# Nanobody variants against a RusA-like resolvase

This site on a RusA-like resolvase posed a mixed chemical problem. A helix offered leucine, alanine and tryptophan side chains beside a lysine and a glutamine, while a neighbouring loop interspersed prolines with charged residues. A binder had to cover the nonpolar surface while leaving polar groups either paired or open to water.

Target sequence: MTILTLDVPRPPMTANQQRSWHWRKVHQAKNLAETLVWAAAKQARIRPLTAPQTVSVVWYTPDARRRDTDALGPMLKASLDALVKSGVLVDDDSKHVTATSMAIELDRDRPRIEIHIQETP

Starting nanobody (VHH) sequence: EVQLVESGGGLVQAGGSLRLSCAASGFTVSTDYMGWYRQAPGKQRVVVASIDKYGGTAYPDSVKGRFTISRDNAKNTVYLQMNSLKPEDTAVYYCAKLDFSTVQVKFHWGQGTQVTVSS

Structure prediction before any mutation:
């Protein structure tokens, strides 16, 4: 199992924001999210993963404000795209990525986003 | 007010070196994600180096081994050392930082500095 850590307090864009923001803001936020994951992947120097994987995004929040887990949809998509662009994944189709998940946990001391990549059982 | 001022660009022969500087004010460079981006005419702005608050760095394959990002916390300055320059490196180079202080997450950009590599 590989874990990439993004030391940011929140995703650049939530699903609600993607639906409501001007297209230029959406494009910038998507590019930012991809850059963060790409940089983490390159720093980790992960060998290409050719076996099928599951990919999960976990947001450790700085506070207990109410949030829907599907808010992480844009972050998950950006993560998959960046994992392919960085060479960690061959492709993000269903053959190479068999399942995805999104989760929110509280961590007031160390808010962050983690990308969990685990070989499919 | 966040300000980023790039300097150190210019004309250089292929195989040469340049060191770009990004003087920052309104924030502390050691506490933020910082990066160098470049934009060639007619192309999109792309990342060429990044550094996180723990000192972790990343580079695209096209510049890995030739470019080095670093920071000097005492001078509140971020650097890009560019070695073995190629004509393909010709671009405007921008320093950037992330801003999470508002609902809109955005980059703050400097004005850019021109780098021209002649063959």
């Amino acid at each position: 199992m590989t874990i990439l850590t993004l030391d940011v307090p929140r995703p650049p864009m939530t699903a609600n924001q993607q639906r409501s923001w001007h297209w230029r803001k959406v494009h910038q936020a998507k590019n930012l999210a991809e850059t963060l994951v790409w940089a983490a992947a390159k720093q980790a120097r992960i060998r290409p993963l050719t076996a099928p994987q599951t990919v999960s995004v976990v947001w450790y929040t700085p506070d207990a404000r109410r949030r829907d887990t599907d808010a992480l949809g844009p972050m998950l998509k950006a993560s998959l795209d960046a994992l392919v662009k960085s060479g960690v994944l061959v492709d993000d189709d269903s053959k190479h990525v068999t399942a995805t998940s999104m989760a929110i946990e509280l961590d007031r001391d160390r808010p962050r986003i983690e990308i969990h990549i685990q070989e499919t059982p | 007010e966040v300000q980023l001022v790039e300097s150190g660009g210019g004309l250089v022969q292929a195989g040469g070196s340049l060191r770009l500087s990004c003087a920052a004010s309104g924030f502390t460079v050691s506490t933020d994600y910082m990066g160098w981006y470049r934009q060639a005419p007619g192309k999109q702005r792309v990342v060429v180096a990044s550094i996180d608050k723990y000192g972790g760095t990343a580079y695209p394959d096209s510049v890995k081994g030739r470019f080095t990002i670093s920071r000097d916390n005492a001078k509140n300055t971020v650097y890009l050392q560019m070695n073995s320059l190629k004509p393909e490196d010709t671009a405007v180079y921008y320093c950037a930082k992330l801003d999470f202080s508002t609902v809109q997450v955005k980059f703050h950009w400097g004005q850019g500095t021109q780098v021209t590599v002649s063959s």

All structures and binding outcomes here were computational predictions, and none was measured. Residues are numbered sequentially along each chain, without an antibody numbering scheme. Each step was made on the running best, initially the starting design.

1. G56I+Q104P scored far below the starting design. Binder Gly56 in CDR2 had grazed target Gln43, and Gln104 in CDR3 had rested against target Trp21 and Lys25. The variant had no reliable placement, so its contacts were unknown. Isoleucine adds bulk and proline restricts the backbone, and either could have disturbed the fit.

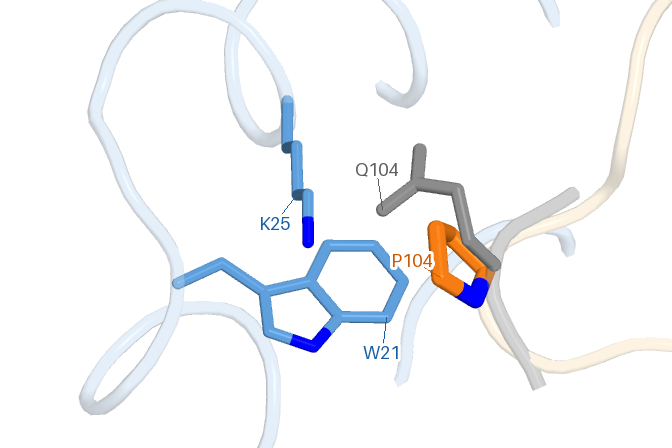
Q104P beside target Trp21 and Lys25, with the old side chain gray, the new one orange and target residues blue, as in all close-ups. Only one of the repeated predictions is pictured each time, with dashes for its possible hydrogen bonds; the discussion ignores those that don't recur across predictions.

2. With Y33L+T57N, the modelled interaction became much weaker. The binder's Tyr33 in CDR1 had packed against target Leu36, while Thr57 in CDR2 only skimmed target Gln43. No dependable complex emerged. Losing the aromatic ring may have uncovered part of the helix, although the replacements were not separated.

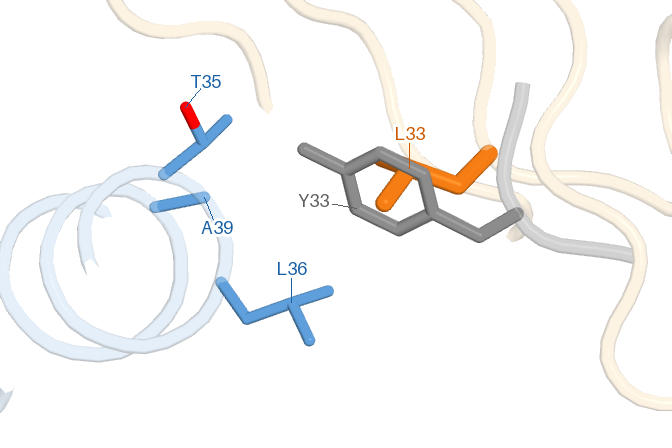
Y33L near target Thr35, Leu36 and Ala39.

3. G56S+V103Q was predicted to bind worse. Binder Gly56 had lightly touched target Gln43, and Val103 in CDR3 had brushed target Arg10, Gln17 and Trp21. Both replacements added polar groups at marginal contacts, but the variant's position was too uncertain to show which mattered.

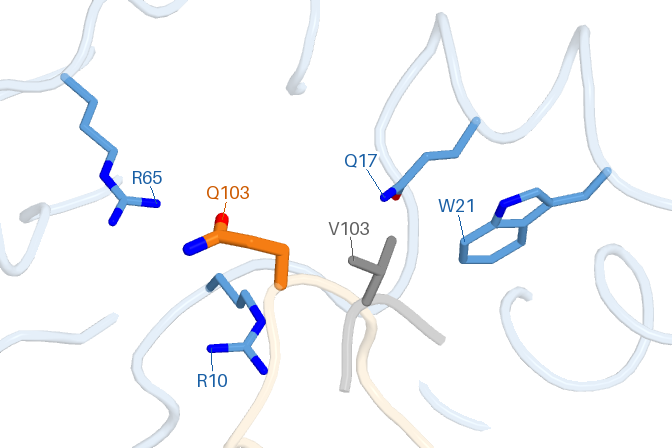
V103Q among target Arg10, Gln17, Trp21 and Arg65.

4. F100I scored far above the starting design and became the running best. In CDR3, Phe100 had covered target Val8, Pro9 and Arg10, with a backbone hydrogen bond to Arg10, whereas Ile100 packed only against Pro9. Binder Ala58 gained contact with target Lys42, and binder Lys64 no longer sat near the like-charged target Arg45. Binder Tyr33 and Tyr54 lost their packing against target Leu36 and Asp7, respectively. The benefit may have come from this wider resettling, since the local contacts did not explain it.

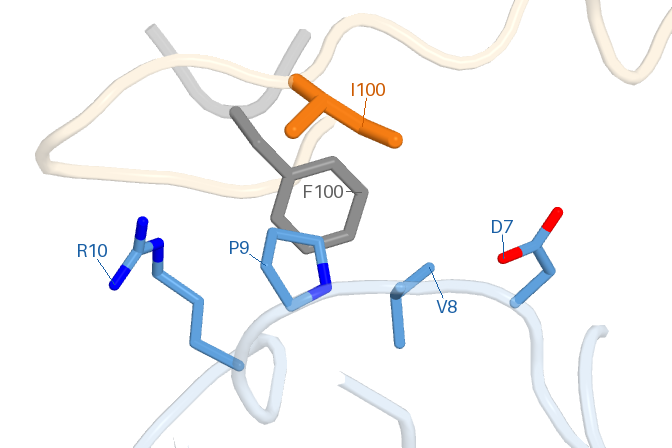
F100I alongside target Asp7, Val8, Pro9 and Arg10.

5. Y59R left predicted binding about the same and was not kept. Both tyrosine and arginine at this CDR2 position made only glancing contact with target Trp38 and Lys42. The side chain was probably too peripheral for the change from aromatic to charged to matter.

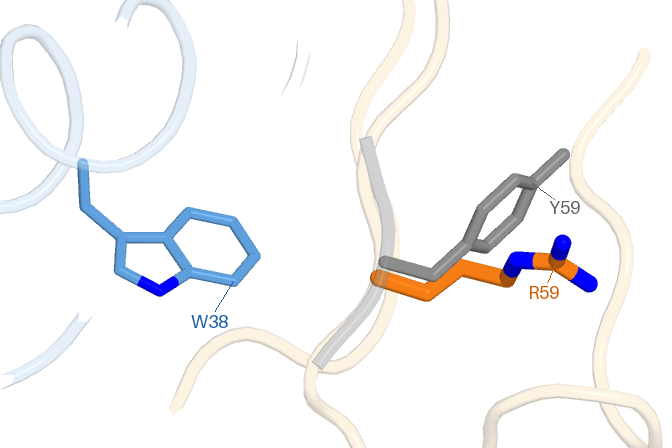
Y59R with target Trp38.

6. F107E made the design much less likely to bind, by the model. Phe107 in CDR3 had lain against target Leu32 and Thr35, while Glu107 instead met target Gln28 and hydrogen-bonded to Asn31. Binder Tyr33 regained target Leu36 and binder Tyr54 formed a hydrogen bond to target Asp7, but binder Ala58 lost target Lys42. The new polar contacts apparently could not make up for lost hydrophobic cover on the helix.

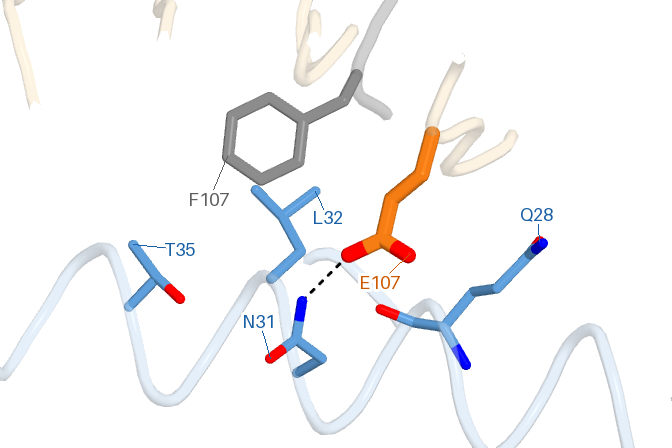
F107E near target Gln28, Asn31, Leu32 and Thr35.

7. A58N was expected to hurt binding greatly. The methyl group of Ala58 in CDR2 had nestled among target Trp38, Ala39 and Lys42. The asparagine variant could not be placed reliably. Its larger, polar side chain probably lacked both room and hydrogen-bond partners there.

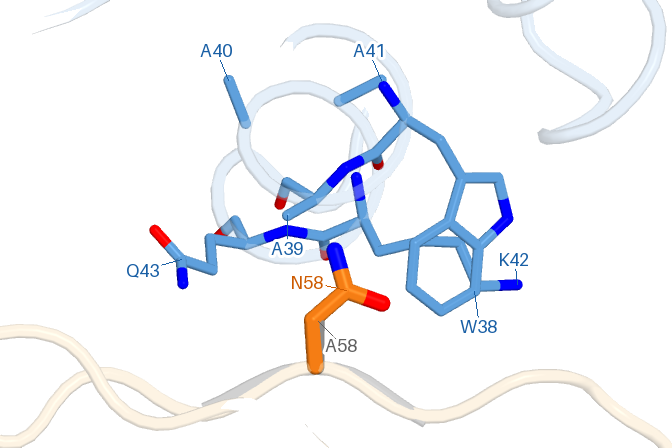
A58N laid onto the earlier design's pose, beside target Trp38 through Gln43.

8. K106F scored about level with the running best, which stayed in place. Lysine and phenylalanine at this CDR3 position both barely reached target Leu32, so the ring probably buried little surface. Binder Thr102 and Val105 picked up target Pro62 and Pro12, respectively, while binder Ala58 lost target Lys42, with no clear net effect.

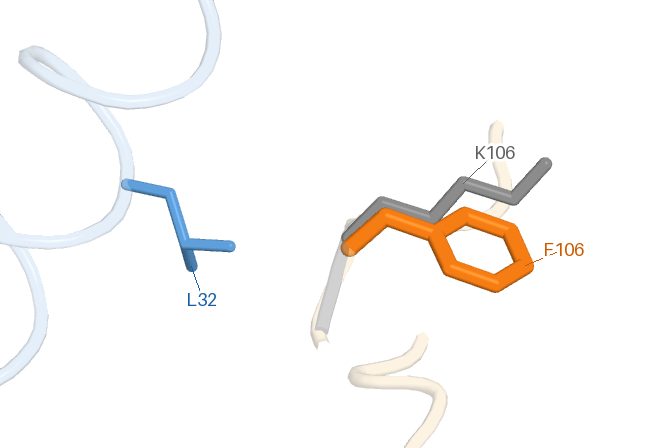
K106F with target Leu32.

9. A58M+T102Y weakened the modelled interaction sharply. Binder Ala58 had fitted against target Trp38, Ala39 and Lys42, and Thr102 in CDR3 had just touched target Arg10. Both side chains grew, and no trustworthy arrangement was found. Crowding at position 58 would agree with step 7, but the tyrosine could also have contributed.

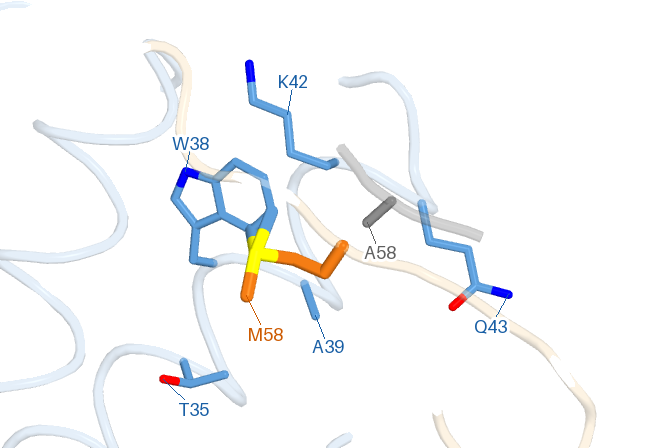
A58M among target Thr35, Trp38, Ala39, Lys42 and Gln43.

10. G56S, this time alone, scored far below the running best. In that design, binder Gly56 made a backbone hydrogen bond to target Gln43. The serine variant's binding geometry was unresolved. Glycine permits close approaches and backbone angles that other residues resist, so even a small side chain may have disrupted this part of CDR2.

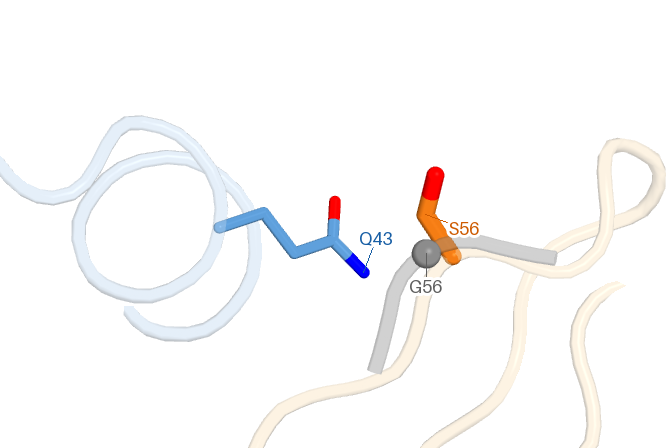
G56S next to target Gln43.

11. S101F+V105E was predicted to bind much worse. In CDR3, Ser101 had made a backbone hydrogen bond to target Arg10, and Val105 had packed against target Val8 and Arg10. The model gave no credible pose for the variant. Burying a carboxylate in place of valine may have been costly despite the nearby arginine, or the phenylalanine may have displaced the loop.

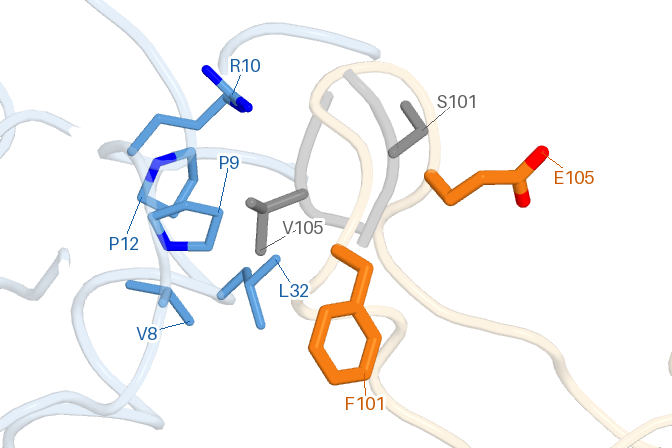
S101F+V105E laid onto the earlier design's pose, with target Val8, Pro9, Arg10, Pro12 and Leu32.

12. With I100P+F107L, the modelled interaction became much stronger, and both replacements were carried forward. Binder Pro100 only grazed target Pro9, where Ile100 had packed, and binder Leu107 kept target Leu32 but gave up Thr35. Elsewhere in CDR3, Gln104 gained packing against target Trp21, and Val105 against target Pro12. Proline may have favored a useful loop shape, or leucine may have let the loop settle closer; neither was tested alone.

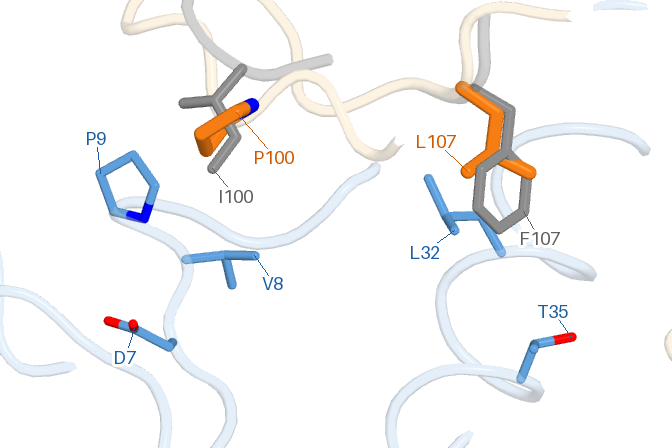
I100P+F107L with target Asp7, Val8, Pro9, Leu32 and Thr35.

13. Y33Q scored far below the new running best. There, binder Tyr33 again packed against target Leu36, whereas Gln33 barely reached Leu36 and Ala39. A flexible amide seemed a poor substitute for a broad ring over this nonpolar patch, in line with step 2, where the ring was also removed.

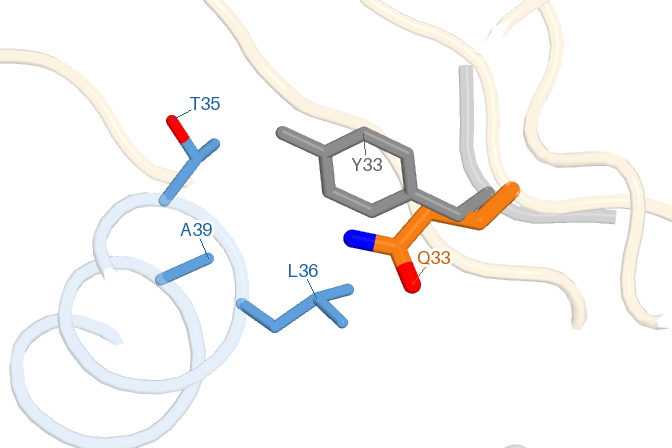
Y33Q near target Thr35, Leu36 and Ala39.

14. S50P+V105P made binding less likely, by the model. Ser50 in CDR2 had skimmed target Ala39, and Pro50 packed against both Trp38 and Ala39. Binder Pro105 retained valine's contacts with target Val8, Arg10 and Pro12 and added Pro11, while binder Gln104 gained a hydrogen bond to the backbone of target Pro12. These richer contacts did not explain the decline. Either proline might have strained the binder's backbone.

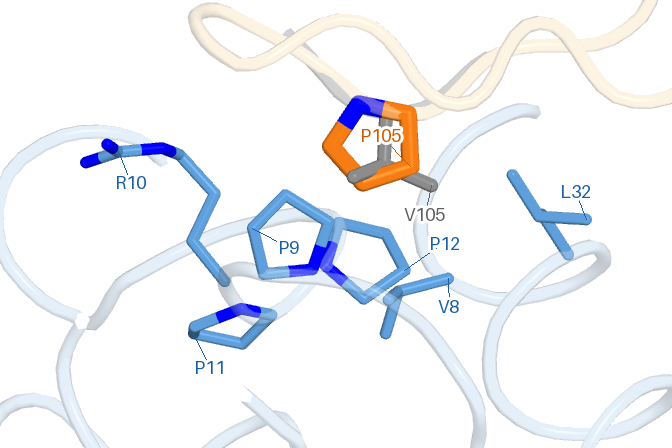
V105P alongside target Val8 through Pro12 and Leu32.

15. A58G+T102N was expected to hurt binding severely. Binder Ala58 had sat against target Trp38, Ala39 and Lys42, and binder Thr102 had formed a backbone hydrogen bond to target Arg10. The variant lacked a reliable pose. Glycine could have left a gap against the helix, though the asparagine's share was unknown.

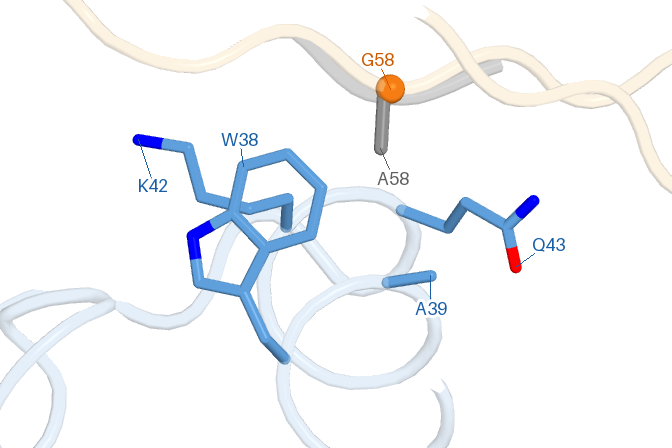
A58G laid onto the earlier design's pose, with target Trp38, Ala39, Lys42 and Gln43.

16. After A58F, predicted binding was far worse. A phenyl ring was added where binder Ala58 already met target Trp38, Ala39 and Lys42, and the complex could no longer be modelled with confidence. Together with the asparagine result, this suggested a limit on size that hydrophobicity could not overcome.

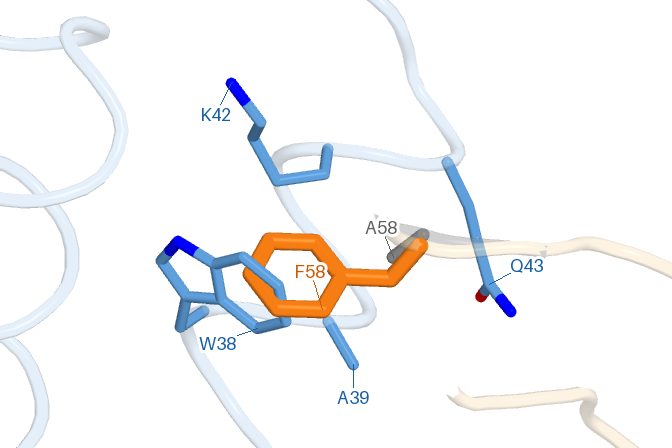
A58F laid onto the earlier design's pose, with target Trp38, Ala39, Lys42 and Gln43.

17. D52S+P100W left the modelled interaction essentially unchanged and was not retained. Asp52 in CDR2 had hydrogen-bonded to target Gln43, which Ser52 hardly touched. Binder Trp100 covered target Val8 and Pro9, where proline had only grazed Pro9. Binder Lys53 gained packing against target Asp7 and binder Ser101 a backbone hydrogen bond to target Arg10, while binder Gln104 lost target Trp21. Gains and losses may have cancelled.

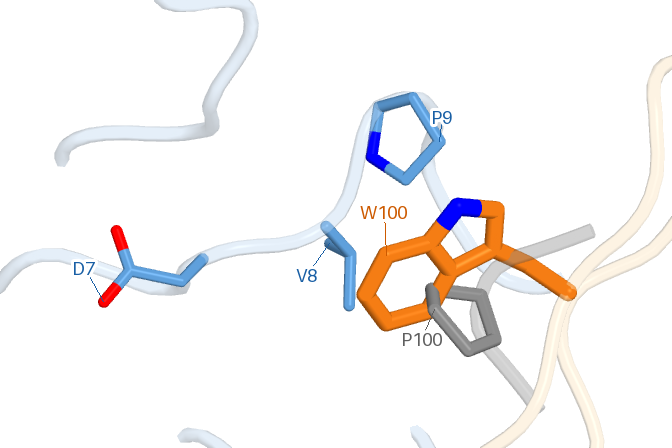
P100W beside target Asp7, Val8 and Pro9.

18. T57L+L107F scored far below the running best. Binder position 57 remained in faint contact with target Gln43, and position 107 still packed against target Leu32. In the framework, Gln44 gained target His27 and Val47 lost target Thr35, suggesting a shift along the helix. The local contacts did not account for so large a drop, and neither replacement could be singled out.

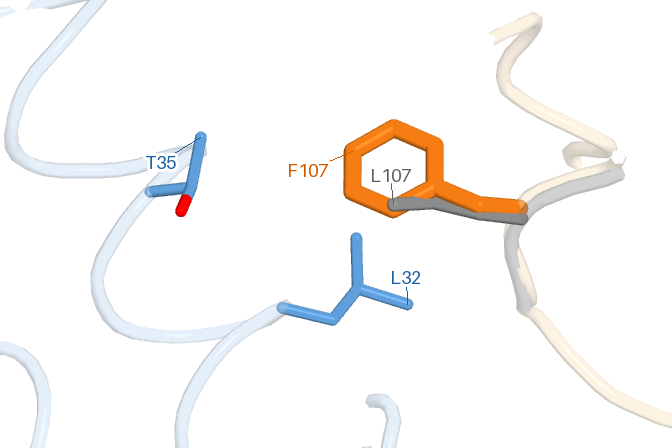
L107F near target Leu32 and Thr35.

The best design overall came from step 12. It differed from the start by F100P+F107L, had a confidently modelled interface and was predicted to bind far better.

Final nanobody sequence: EVQLVESGGGLVQAGGSLRLSCAASGFTVSTDYMGWYRQAPGKQRVVVASIDKYGGTAYPDSVKGRFTISRDNAKNTVYLQMNSLKPEDTAVYYCAKLDPSTVQVKLHWGQGTQVTVSS

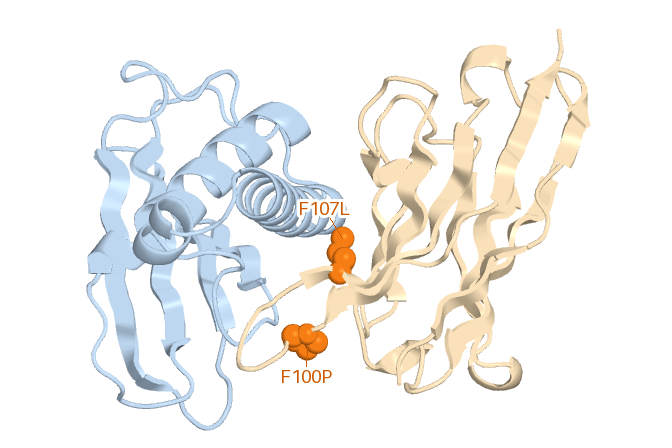
The whole final complex, with the target pale blue, the binder pale orange and the side chains changed by F100P+F107L as orange spheres.

The predictions favored a close, largely nonpolar fit along the target helix. Binder position 58 did best as alanine against target Trp38, Ala39 and Lys42, and position 33 as aromatic tyrosine over target Leu36. Position 56 favored glycine, whose backbone joined binder Asp52 in hydrogen bonding to target Gln43. Other contacts were present but untested by replacement: framework Val47 and Pro60 against target Trp38, a salt bridge from binder Asp61 to target Lys42, and binder Leu98 against target Leu32 and Leu36.

In CDR3, the model preferred Pro100 together with a hydrophobic Leu107 on target Leu32. That combination placed binder Val105 against target Val8, Arg10 and Pro12, Gln104 against target Trp21, and Thr102 in a backbone hydrogen bond to target Arg10. Position 100 followed no simple size rule, since tryptophan was tolerated alongside D52S, and peripheral positions 59 and 106 each accepted a very different side chain.

The predictions argued against adding a side chain at binder position 56, enlarging 58, removing the ring at 33 or putting an acidic residue at 107. Extra contacts alone did not reliably improve predicted binding.